The target was glutathione S-transferase theta-1-like.

Target sequence: MPIKLYYDLMSQPSRCLYILFKFIKCDFESKYVDLRKAEHYTEEYAKINRFQRVPVIDHNGFVLTER

Starting minibinder: SQELKYQKRVVRNVLPMILRIARRLLKRLKKKGDKRKVRIIRRVIRIGKRQIKKIPNASKKELRRIGYIALRLIPELARLRNQ

Structure prediction before any mutation:
Amino acid sequence: MPIKLYYDLMSQPSRCLYILFKFIKCDFESKYVDLRKAEHYTEEYAKINRFQRVPVIDHNGFVLTER
Amino acid sequence: SQELKYQKRVVRNVLPMILRIARRLLKRLKKKGDKRKVRIIRRVIRIGKRQIKKIPNASKKELRRIGYIALRLIPELARLRNQ
């Protein structure tokens, strides 16, 4: 299963992870979260990350956030 | 090259992020007394610190390997955190 990256390029740590995955040619699924439209504050996104922040890495249901 | 310098900066930002997460998890696992997971997370931290030291003198090929190692540490942390 590929790694899922929930991100917005406005987020500096998101940019770093996105660029890293491309640099090492990692097969990952990019999931854009529009911070300008406040998508990170929706109930749908809270189900992914209760802290409602990006980036989030999800690998086979194992979710990693900086918190 | 300028591209390589930029890529080094990116990897230098990702590895400390991984180490911060690992250290927080280590603190929690130590409080729980989970000796096996503590041993695993200490190894993750040791690997991450070693890779950071290699970045300044890394060739492009070496840097890609460092990035791949960093990527492999992420699923281990995720699994340990979620039990």

All structures and outcomes here were computed rather than measured, so every effect on binding is a prediction.

The first mutant combined p.Lys60Glu and p.Tyr68Trp in the binder's third helix, where Lys60 grazed target Phe23 and Tyr68 grazed target Ile24. It was predicted to bind about as well as the starting sequence, which remained the working design. Trp68 lay against target Ile24 and Cys26 and hydrogen-bonded to the Ile24 backbone, while Glu60 stayed marginal. The added contacts brought no evident benefit in this pairing.

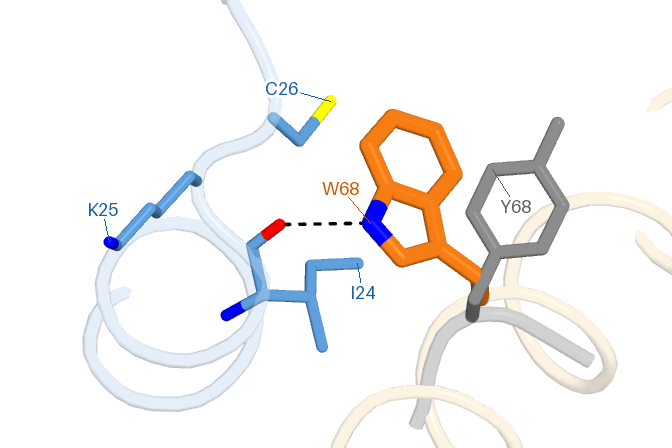
The p.Tyr68Trp swap beside target Ile24, Lys25 and Cys26, with the old side chain gray, the new one orange and target residues blue. Here and below, any dashes link polar atoms that lie close in one sampled model; the text goes by what most predictions agree on, which may be fewer bonds.

Next came p.Arg20Tyr in the first helix and p.Lys60Asn in the third. Binder Arg20 had formed a salt bridge with target Glu66, and Lys60 had brushed target Phe23. What followed for predicted binding was severe impairment, and both swaps were dropped. Neither new residue could be placed reliably. Losing the charge pair may have contributed, but the cause remained uncertain.

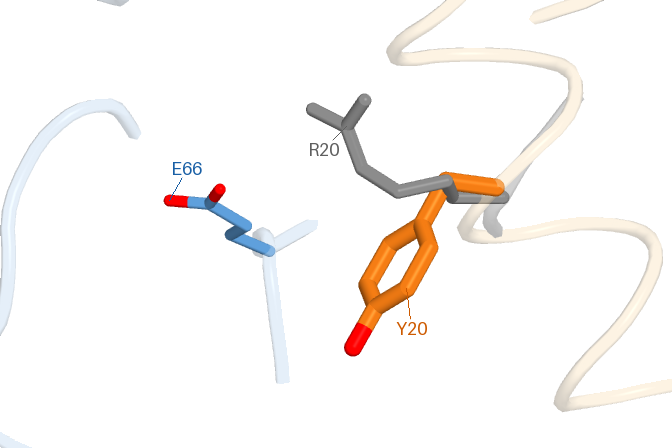
The p.Arg20Tyr swap beside target Glu66.

The swap p.Tyr6Val replaced a first-helix ring that rested on target Ile19. The complex was predicted to form about as readily as before, and Tyr6 stayed. The shorter valine made no lasting contact with the target, suggesting that the ring's contribution was small.

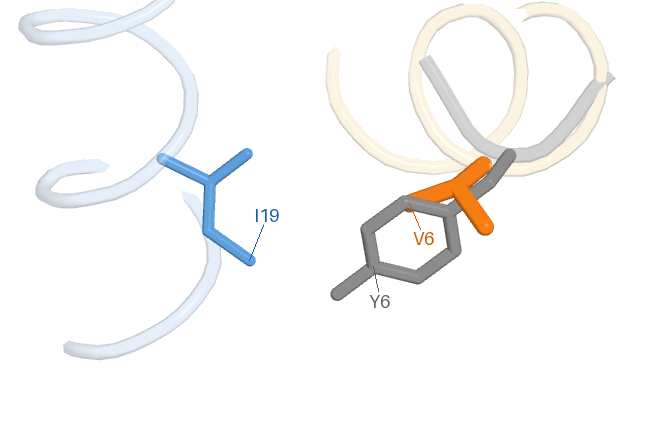
The p.Tyr6Val swap with target Ile19.

One residue along, p.Gln7Leu changed a glutamine that lay against target Phe23. This counted as an upgrade to predicted binding, and Leu7 entered the working design. Leucine met the same ring, probably suiting it better than a polar amide, which is costly to strip of water.

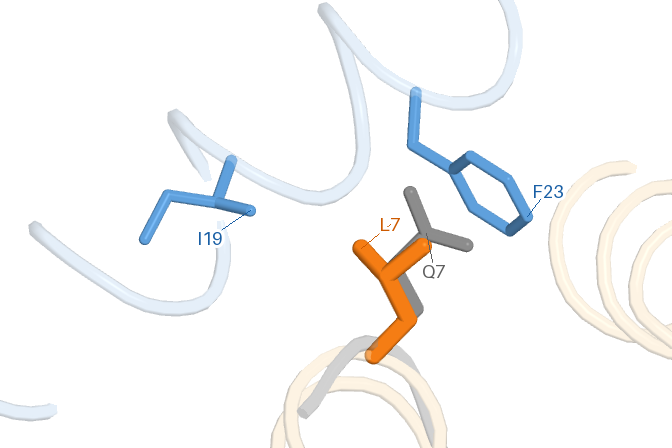
The p.Gln7Leu swap near target Ile19 and Phe23.

The next mutant paired p.Tyr68Gln with p.Pro75Leu in the third helix. Tyr68 had only skimmed target Ile24, and Pro75 had sat against target His59. Predicted affinity went up, and both swaps were carried forward. Gln68 settled onto target Ile24, while Leu75 reached target Ile3 as well as His59. Fuller packing and removal of a proline from the helix could each have helped, though neither swap was tested alone.

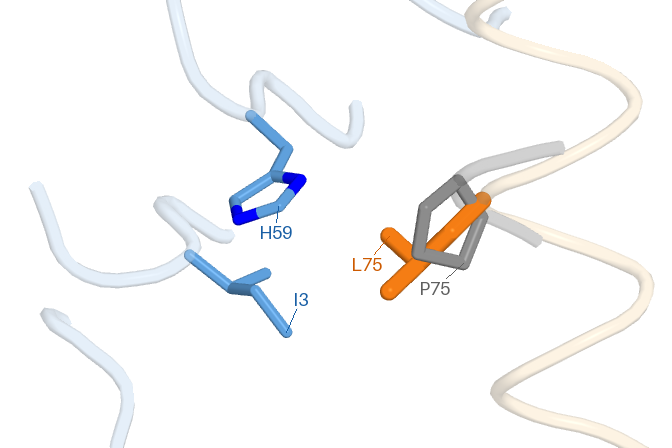
The p.Pro75Leu swap with target Ile3 and His59.

As for p.Ala78Glu, which replaced a small third-helix residue touching target Phe62, the binder ended up with worse predicted binding, so Ala78 stayed. Glu78 contacted target His59, Phe62 and Leu64 and hydrogen-bonded to the His59 backbone, but it also approached target Asp58. Repulsion between the acids may have outweighed the gains. Binder Ile74, Arg79 and Arg81 also lost interactions with target Leu64, Phe62 and Thr65, respectively.

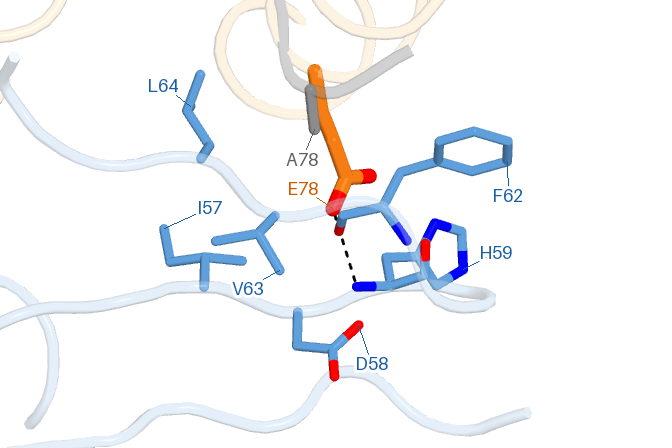
The p.Ala78Glu swap among target residues including Asp58, His59, Phe62 and Leu64.

In the first helix, p.Val14Tyr altered a valine nestled against target Cys16, Leu17 and Leu20. The mutant was expected to bind far less avidly than the working design and was set aside. Tyrosine kept those partners and hydrogen-bonded to the backbone at target Pro13 and Leu17, but binder Val10, Asn13 and Met17 lost contacts. The large ring probably wedged the neighboring stretch of helix away.

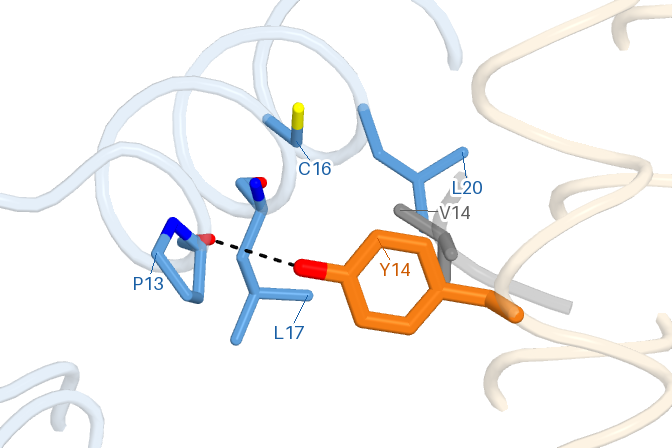
The p.Val14Tyr swap with target Pro13, Cys16, Leu17 and Leu20.

The binder was then changed by p.Arg28Glu and p.Leu71Met. First-helix Arg28 had hydrogen-bonded to the backbone of target Arg67, and third-helix Leu71 had sat among target Ile3, Phe21, Ile24 and Cys26. No net effect on binding was predicted, and neither swap was kept. Glu28 lost steady contact and some interactions elsewhere lapsed, but Met71 retained leucine's partners, apparently being flexible and nonpolar enough to fill the same space.

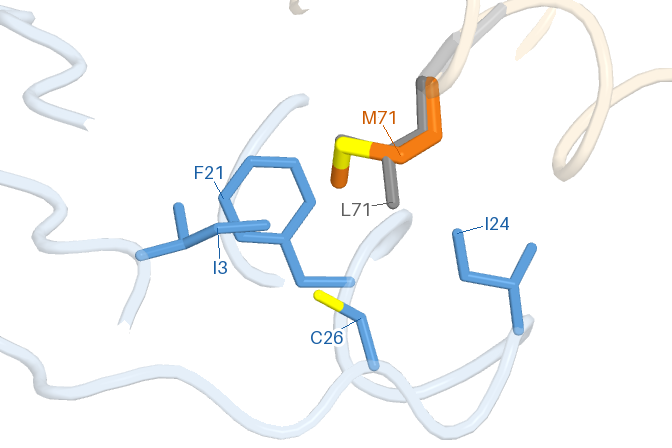
The p.Leu71Met swap among target Ile3, Phe21, Ile24 and Cys26.

Another mutant joined p.Asn13Pro in the first helix to p.Gly48Ser in the second. Asn13 had leaned on target Cys16, while Gly48 had no stable target partner. Upon these swaps, the complex was predicted to form more readily, and both joined the working design. Binder Pro13 hardly reached target Cys16, Ser48 stayed off the interface, and binder Val14 and Met17 lost contact with target Cys16 and Leu17, respectively. The contacts did not explain the gain.

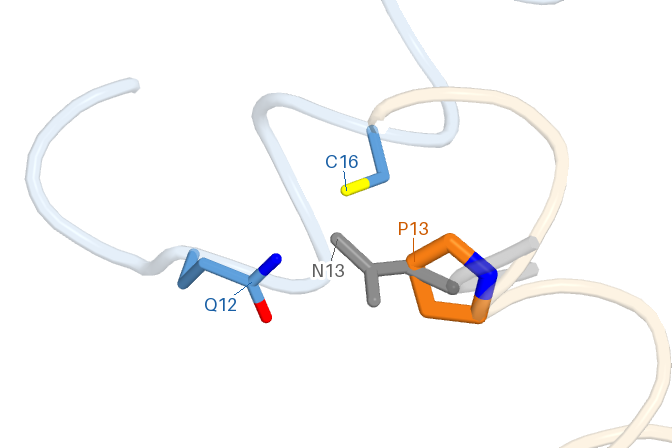
The p.Asn13Pro swap near target Gln12 and Cys16.

Then p.Arg28Glu was tried alone, the arginine by now only brushing target Arg67. It amounted to a neutral swap for predicted binding and was not adopted. Glu28 again found no steady partner, suggesting that this peripheral position mattered little.

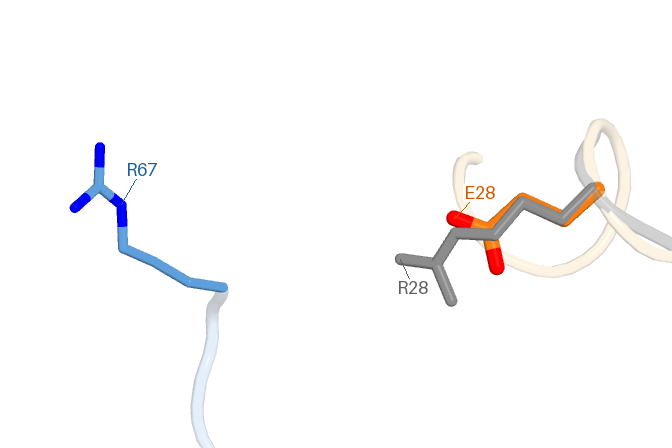
The p.Arg28Glu swap with target Arg67.

In the second helix, p.Ile52Lys replaced a residue with no persistent target contact. Predicted affinity stayed flat, and Ile52 remained. Lysine did not engage the target either, which probably explained why the added charge was tolerated.

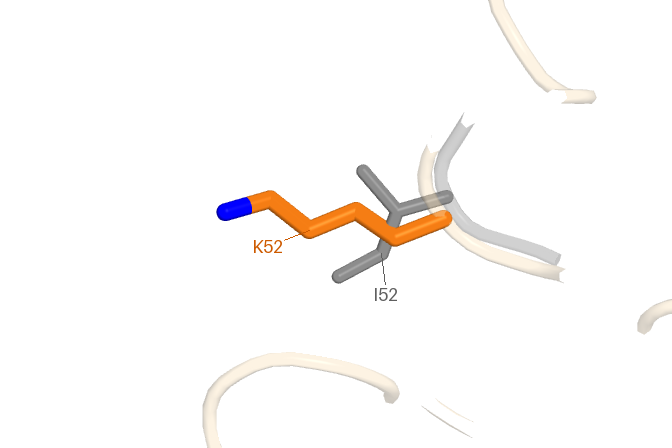
The p.Ile52Lys swap, with no target residue near enough to draw.

The swaps p.Leu63Tyr and p.Leu75Met changed third-helix leucines, the former touching target Phe23 and the latter target Ile3 and His59. The binder ended up with much worse predicted binding, so both leucines stayed. The new residues kept the same partners, but binder Tyr6 and Val10 lost packing, while Val11, Val14 and Met17 gained some. A bulkier, more polar tyrosine may have disturbed the fit, although methionine could not be ruled out.

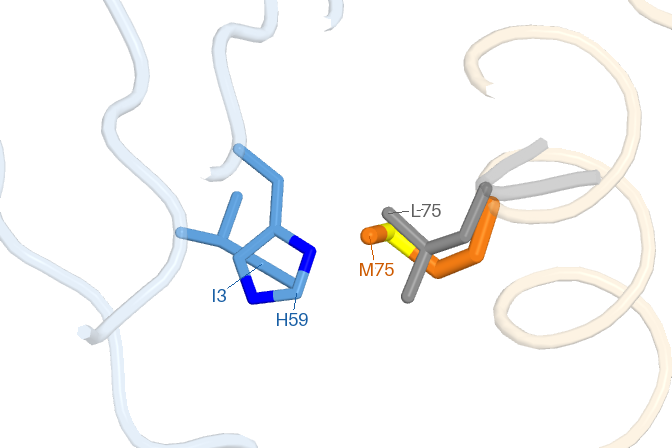
The p.Leu75Met swap beside target Ile3 and His59.

The swap p.Leu75Ile revisited the leucine resting on target Ile3 and His59. This mutant was expected to bind about as well as the working design, which kept Leu75. Isoleucine reached both partners, so the site appeared to tolerate different branching at the same size.

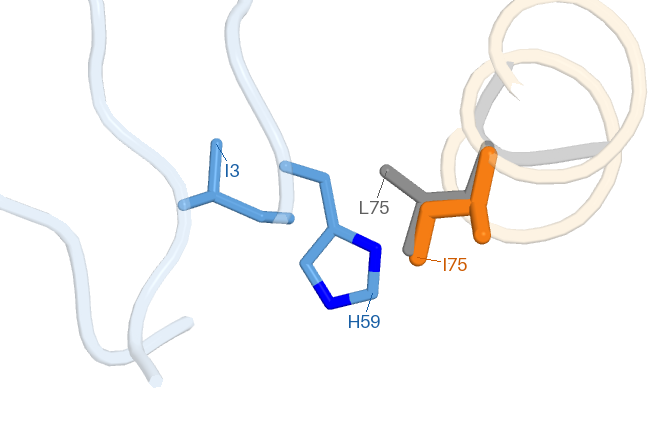
The p.Leu75Ile swap beside target Ile3 and His59.

The first helix was next changed by p.Leu7Phe, at the leucine against target Phe23. The predicted consequence was impaired binding, and Leu7 was retained. Phe7 still met the target ring, but binder Val14 lost target Leu17, and binder Arg81 traded a hydrogen bond to the target backbone at Thr65 for one at Val63. The larger, stiffer side chain may have changed how the binder sat.

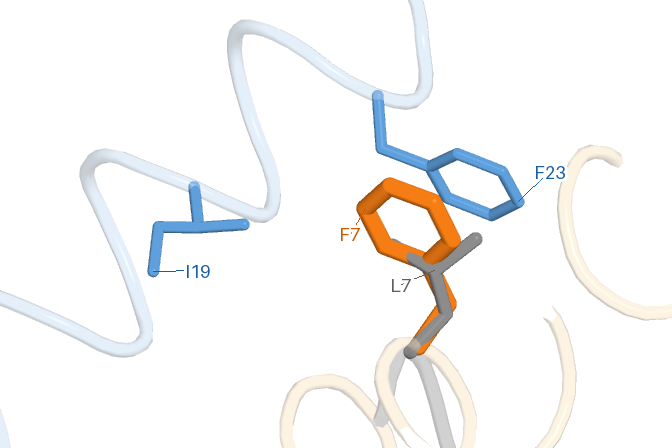
The p.Leu7Phe swap near target Ile19 and Phe23.

The swap p.Arg28Glu returned alongside p.Lys60Leu. Binder Arg28 had skimmed target Arg67, and Lys60 by now rested on target Phe23. The complex was predicted to form about as readily, leaving the working design unchanged. Glu28 had no lasting partner, while Leu60 kept the ring contact, perhaps doing what lysine's carbon chain had already done.

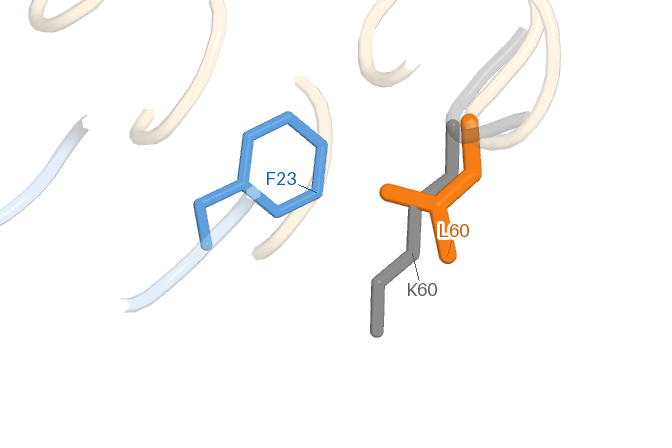
The p.Lys60Leu swap with target Phe23.

The next mutant carried p.Ile21Leu and p.Lys60Phe. First-helix Ile21 had lain against target Leu64 and Glu66, and Lys60 against target Phe23. The pair counted as neutral for predicted binding and was not kept. The similarly sized Leu21 held both partners, Phe60 only grazed the target ring, and binder Arg20 lost its salt bridge to target Glu66. That bridge therefore seemed dispensable, at least here.

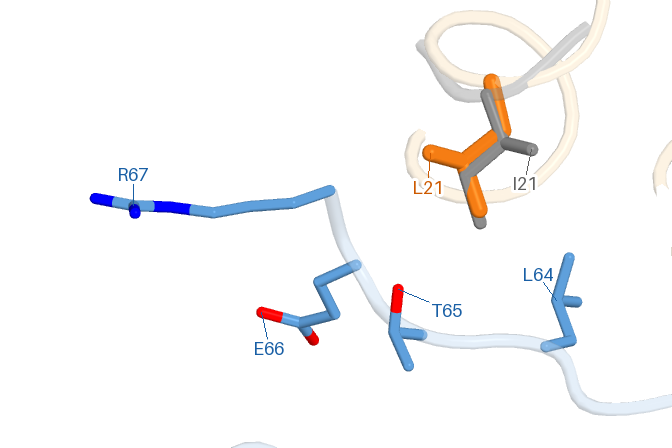
The p.Ile21Leu swap near target Leu64, Thr65, Glu66 and Arg67.

In the third helix, p.Leu71Ile came with p.Leu77Pro. Leu71 had contacted target Ile3, Phe21, Ile24 and Cys26, and Leu77 had covered target Leu64. Predicted affinity fell sharply, and the mutant was discarded. Ile71 gained target Leu20 but lost Ile3 and Cys26, Pro77 made no steady contact, and binder Asn82 lost its hydrogen bond to target Val63. Proline may have distorted the helix, though the altered fit at position 71 could also have hurt.

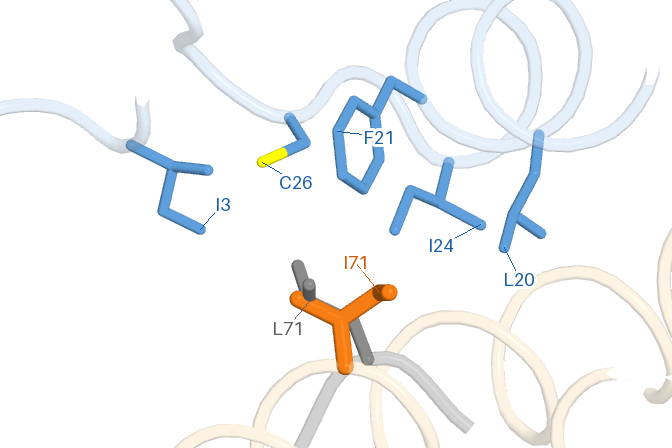
The p.Leu71Ile swap among target Ile3, Leu20, Phe21, Ile24 and Cys26.

Another mutant combined p.Val10Phe and p.Ala78Leu. First-helix Val10 had touched target Cys16 and Ile19, and Ala78 target Phe62. The binder ended up with about the same predicted binding, and neither swap was adopted. Phe10 added target Arg15 to its partners and Leu78 added target Leu64, but binder Ile74, Leu71 and Leu75 each lost a contact. Gains and losses may have canceled.

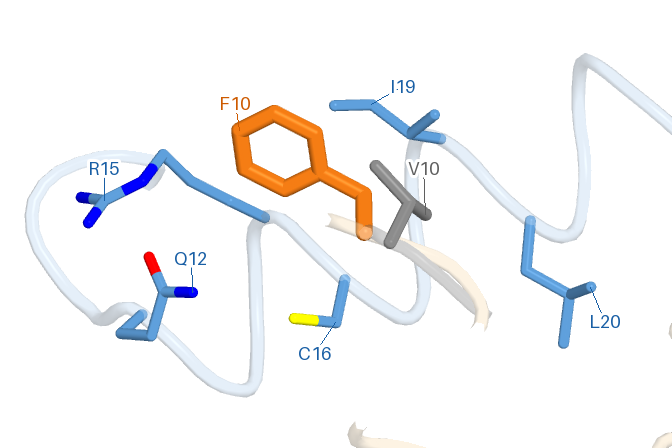
The p.Val10Phe swap near target Arg15, Cys16 and Ile19.

The best design overall carried p.Gln7Leu, p.Asn13Pro, p.Gly48Ser, p.Tyr68Gln and p.Pro75Leu. It was predicted to bind far better than the start, through a confidently modeled interface.

Final sequence: SQELKYLKRVVRPVLPMILRIARRLLKRLKKKGDKRKVRIIRRVIRISKRQIKKIPNASKKELRRIGQIALRLILELARLRNQ

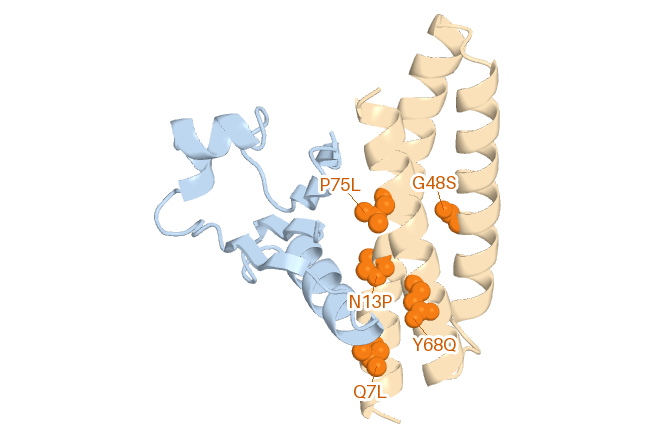
The whole final complex, with the target pale blue, the binder pale orange and side chains differing from the start as orange spheres.

The predictions favored modest aliphatic side chains along the binder's first and third helices: Leu7 and Leu63 against target Phe23, Val14 against target Leu17 and Leu20, and Ile21, Ile74 and Leu77 against target Leu64. Leucine or methionine suited position 71, near target Phe21 and Ile24, and leucine or isoleucine suited 75, against target Ile3 and His59. Binder Arg20, Arg24, Arg81 and Asn82 supplied polar contacts along target Val63 to Arg67, while binder Pro13, Ser48 and Gln68 were favored only as members of pairs. The predictions disfavored large rings at binder positions 7 and 14 and an acid at 78, near target Asp58. Tyrosine at 20 or 63 and proline at 77 also looked risky, though each was tried only alongside another swap.